The target is a plasmid stabilization system protein from Cyanophyceae.

Target sequence: MGTYSFSDAALADLETISVSLSEINPDLAIRFFEKVRDKCRQFAQFPNMGKNYSHIKTNLRGLIVENHIIFYFPRPDGIDIVRIINGYRDLESLNI

Starting nanobody binder: EVQLVESGGGLVQAGGSLRLSCVASGIDIIFDVLAWYRQPPGNERDWVATILLRITFYADSVKGRFTVSRDNAKNTLYLQMNSLEPEDTATYYCWDSDDKIWGQGTLVTVSS

All structures and effects described here come from computational prediction rather than measurement.

Relative to the starting parent, F57W+S97R makes the predicted interaction with the target stronger. In binder loop CDR2, tryptophan keeps the phenylalanine's contacts with target S22, P26 and I30 and also reaches A29. In CDR3, serine only grazes target E34, whereas arginine forms a salt bridge with it and lies against target I30. Either substitution could account for the gain, and both carry forward.

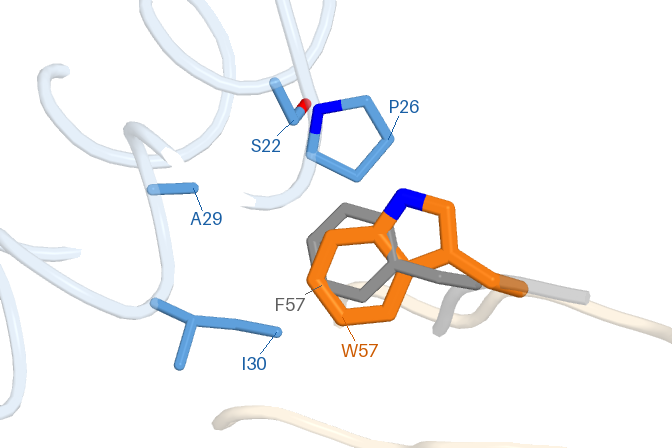
F57W beside target S22, P26, A29 and I30, with the old side chain gray, the new one orange and target residues blue. Each close-up shows one of several predicted models, with close polar atoms joined by dashes; the text follows the consensus of the predictions, so the two can differ.

With D98R in place, the binder is predicted to outbind the parent. The CDR3 aspartate pairs with target R37 but sits near the similarly charged E34. Arginine rests against target R37 instead, although it approaches the positive R41. Relief of the repulsion between acids may outweigh the lost salt bridge. This variant becomes the parent.

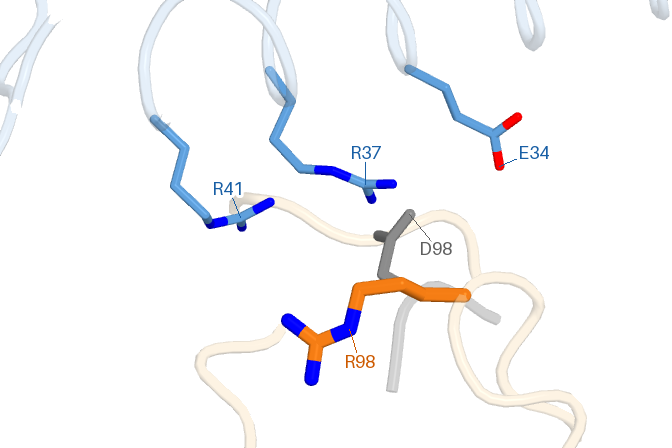
D98R with target E34, R37 and R41.

The binder bearing L52F is expected to engage the target less tightly than the parent does. This CDR2 leucine nestles against target A29, I30 and F33. Phenylalanine keeps those neighbors and adds target S18, so the contacts alone do not explain the loss. The rigid ring may fit this helical surface less comfortably.

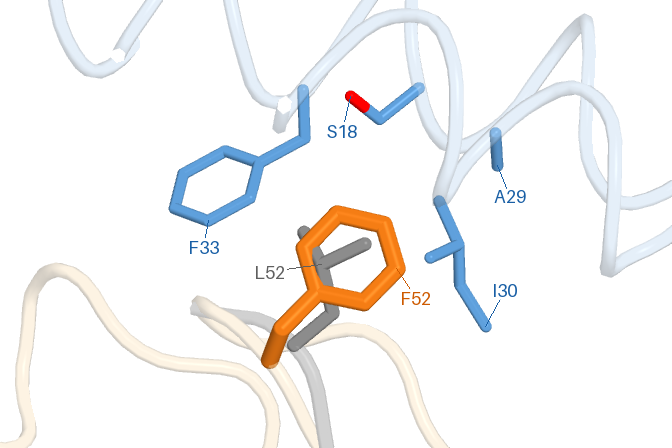
L52F with target S18, A29, I30 and F33.

Compared with the parent, L52V weakens the modelled interaction. Valine still touches target F33 but loses A29 and I30, presumably because it is too short to span them. A new contact between binder F31 and target Y4 does not make up the difference.

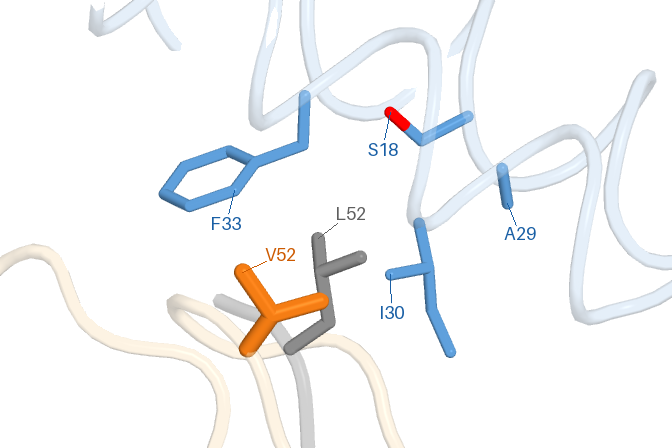
L52V with target S18, A29, I30 and F33.

With D32A+R98K, the binder roughly matches the parent in predicted binding. In CDR1, D32 only brushes target F33 and R37, so alanine has little to lose. Lysine, like arginine, lies against target R37 with its charge near R41. Neither substitution is kept.

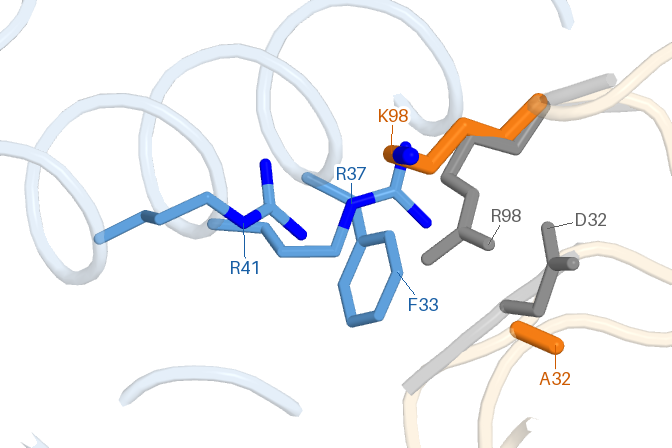
D32A+R98K with target F33, R37 and R41.

The variant bearing F31L+L52V is computed to hold the target less tightly than the parent does. In CDR1, leucine touches target Y4 as well as F6, but the backbone hydrogen bond to target R37 disappears. Valine again reaches only target F33, and binder V33 loses target I30. Since L52V is unfavorable alone, the effect of F31L is unresolved.

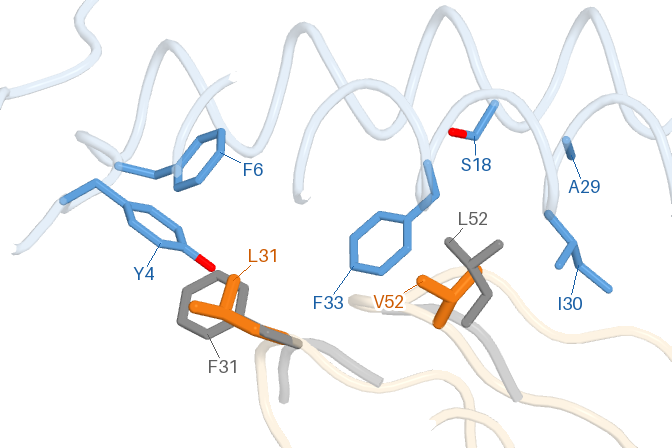
F31L+L52V with target Y4, F6, S18, A29, I30 and F33.

Relative to the parent, L52S makes the predicted interaction far weaker. No reliable bound arrangement emerges, so the new contacts cannot be described. A small polar serine is probably a poor replacement for leucine against the nonpolar target residues A29, I30 and F33. The parent keeps L52.

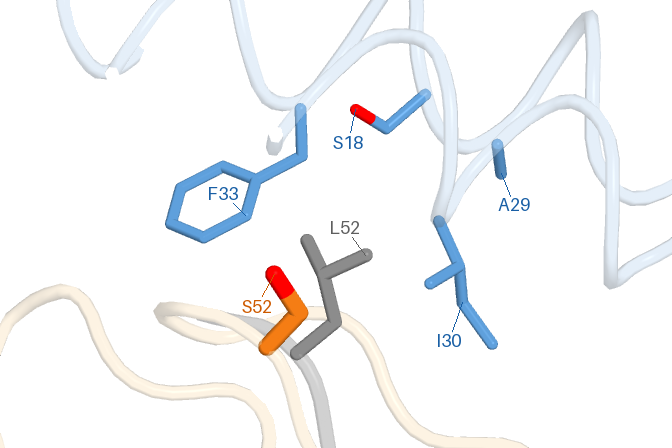
L52S with target S18, A29, I30 and F33.

With R98K alone, the binder is expected to be about level with the parent. Both long, positive side chains lie along target R37 and near R41. The exchange preserves the local chemistry and is not adopted.

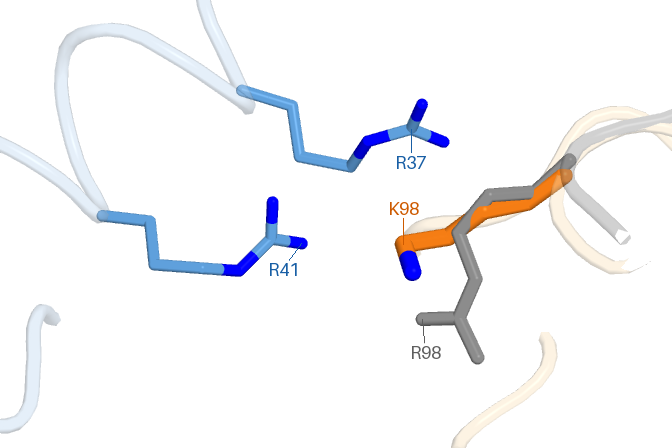
R98K with target R37 and R41.

The binder bearing R98S is modelled to engage the target about as tightly as the parent does. Serine barely reaches target E34 and R37, giving up both arginine's packing and its unfavorable proximity to target R41. This suggests that the earlier gain here came more from removing aspartate than from adding arginine. The parent is unchanged.

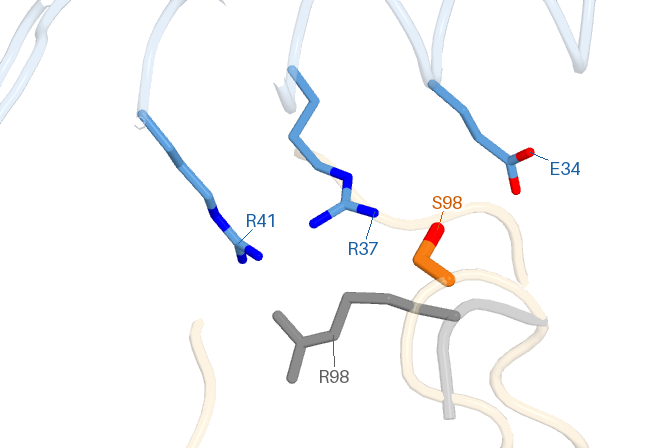
R98S with target E34, R37 and R41.

Set against the parent, R97V weakens the computed interaction. Arginine lies against target I30 and E34 and pairs with the latter's charge, while valine only skims I30. Binder R98 gains contact with target E34 and a salt bridge to D38, but these apparently cannot replace what is lost.

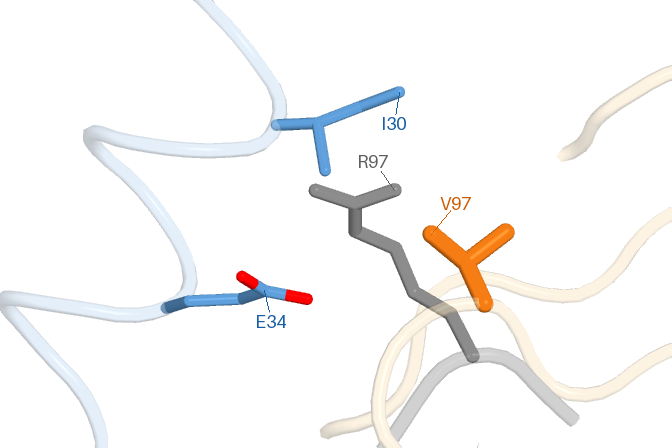
R97V with target I30 and E34.

With F31W+W57F in place, the binder is predicted to underperform the parent. Binder W31 keeps the contact with target F6 and the backbone hydrogen bond to R37, and adds packing against Y4, L11, F33 and R37. Binder F57 loses target A29. Either substitution could be responsible, but a broader set of contacts evidently need not mean a better design.

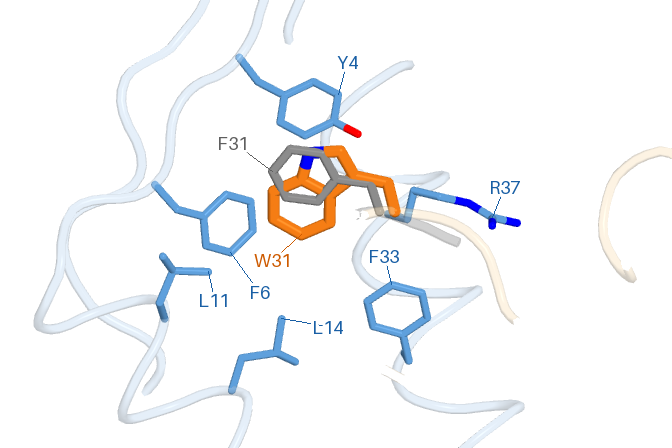
F31W with target Y4, F6, L11, L14, F33 and R37.

The variant bearing W57F+R98D is expected to bind less tightly than the parent does. The smaller ring keeps target S22 and A29 but loses P26 and I30. Aspartate recovers its salt bridge to target R37, along with its closeness to E34. Packing also loosens elsewhere: binder V33 and L52 leave target I30, and binder R54 no longer rests against target E15. The cost cannot be divided between these reversions.

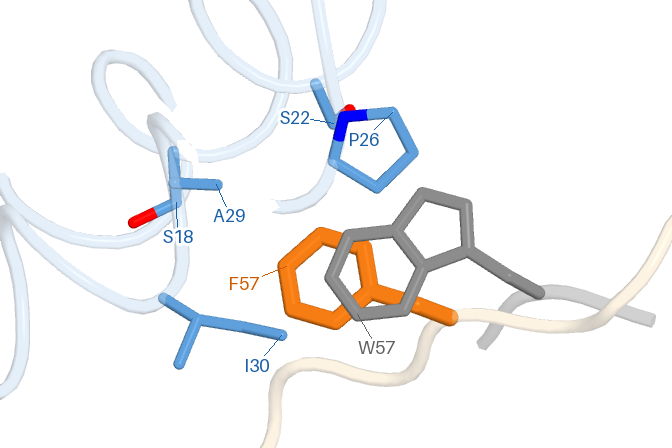
W57F with target S18, S22, P26, A29 and I30.

Relative to the parent, D32E+R54N strengthens the predicted interaction. Glutamate, one methylene longer than aspartate, turns a glancing contact with target R37 into a salt bridge. In CDR2, asparagine stays against target E15, with a hydrogen bond replacing arginine's salt bridge. The longer acid is a plausible source of the gain, but neither substitution is tested alone. Both carry forward.

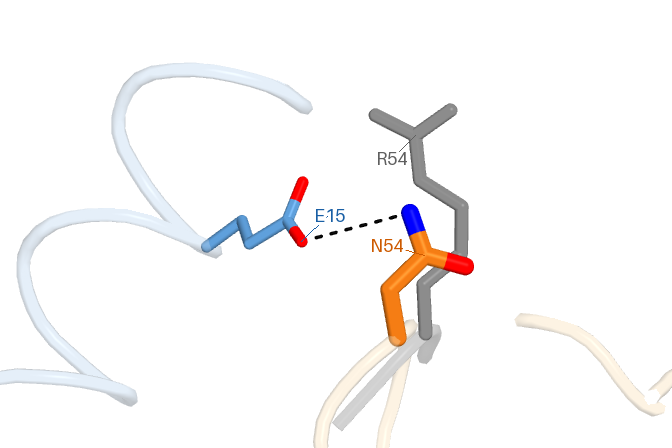
R54N with target E15.

With R98N in place, the binder is computed to bind about as well as the new parent. Asparagine keeps the contact with target R37, removes the positive charge near R37 and R41, and hydrogen bonds to target E34. Binder D99 also gains a salt bridge to target R37. These seemingly favorable changes bring no clear benefit, and the substitution is not kept.

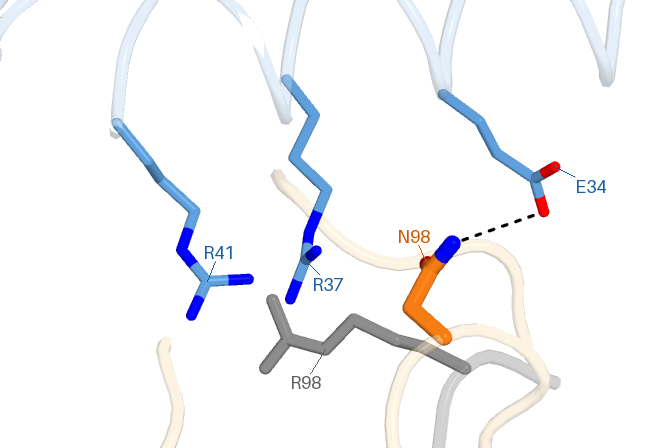
R98N with target E34, R37 and R41.

The binder bearing R98A is predicted to engage the target more tightly than the parent does. Alanine hardly touches target E34 and R37, but other binder residues gain: E32 settles against target R37 and adds a salt bridge to R41, while V33 reaches target E34. Asparagine also removes the charge without a clear gain, so alanine's small size may matter, leaving room for these contacts. This variant becomes the parent.

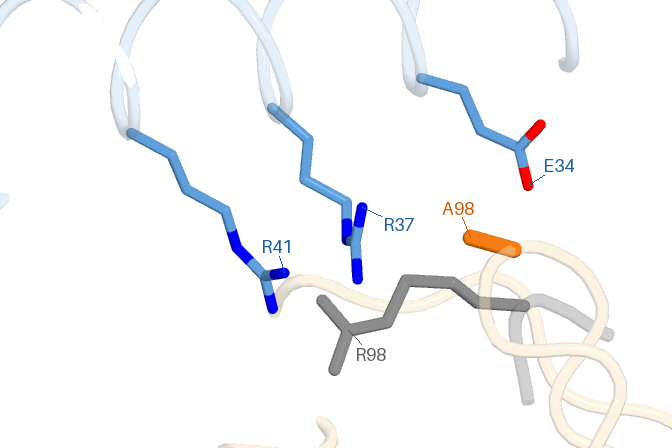
R98A with target E34, R37 and R41.

Compared with the parent, R97S makes the modelled interaction far weaker. Serine offers target E34 a hydrogen bond in place of a salt bridge and loses target I30. Binder F31, E32 and V33 also lose packing against target Y4, R37 and E34, respectively, although binder W57 gains target S22 and A29. As with valine, the likely explanation is that this site needs arginine's reach and charge.

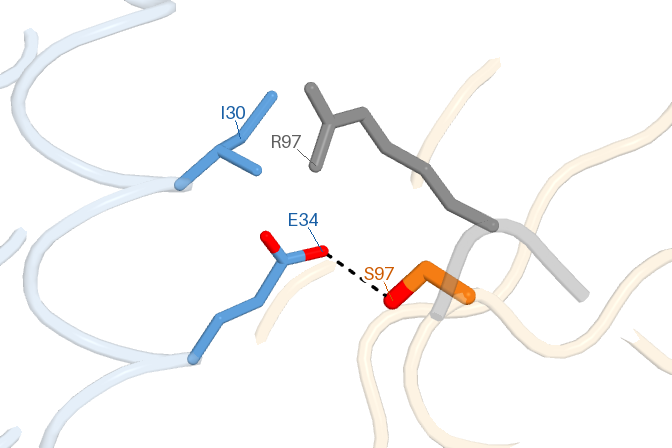
R97S with target I30 and E34.

The best design overall carries D32E+R54N+F57W+S97R+R98A. It is predicted to bind far better than the starting nanobody, and its interface is modelled with confidence.

Final sequence: EVQLVESGGGLVQAGGSLRLSCVASGIDIIFEVLAWYRQPPGNERDWVATILLNITWYADSVKGRFTVSRDNAKNTLYLQMNSLEPEDTATYYCWDRADKIWGQGTLVTVSS

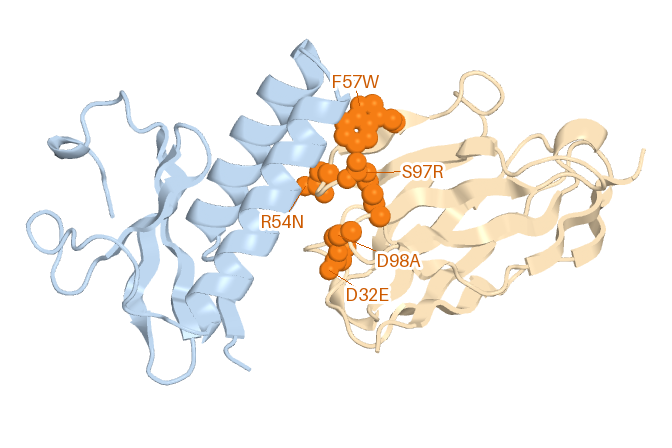
The final complex, with the target pale blue, the binder pale orange and side chains that differ from the start as orange spheres.

The predictions favor a binder that covers this target's nonpolar helical surface with well-fitted hydrophobic side chains. Binder position 52 prefers leucine against target A29, I30 and F33, so phenylalanine, valine and especially serine are best avoided. Binder F31 covers target Y4 and F6, and binder W57 covers target P26 and I30, though these two are varied only in combinations. Binder I30, V33, L53 and I55 supply further packing, with alternatives untested.

Around this surface, the predictions favor complementary charges with enough reach. The clearest case is binder R97 against target E34, where short replacements are costly. Binder E32 pairs with target R37 and R41, binder D99 also pairs with R37, and a neutral hydrogen bond from binder N54 appears sufficient at target E15. At binder position 98, aspartate is disfavored, and with E32 present the preferred residue is alanine, which seems to let other side chains make the contacts.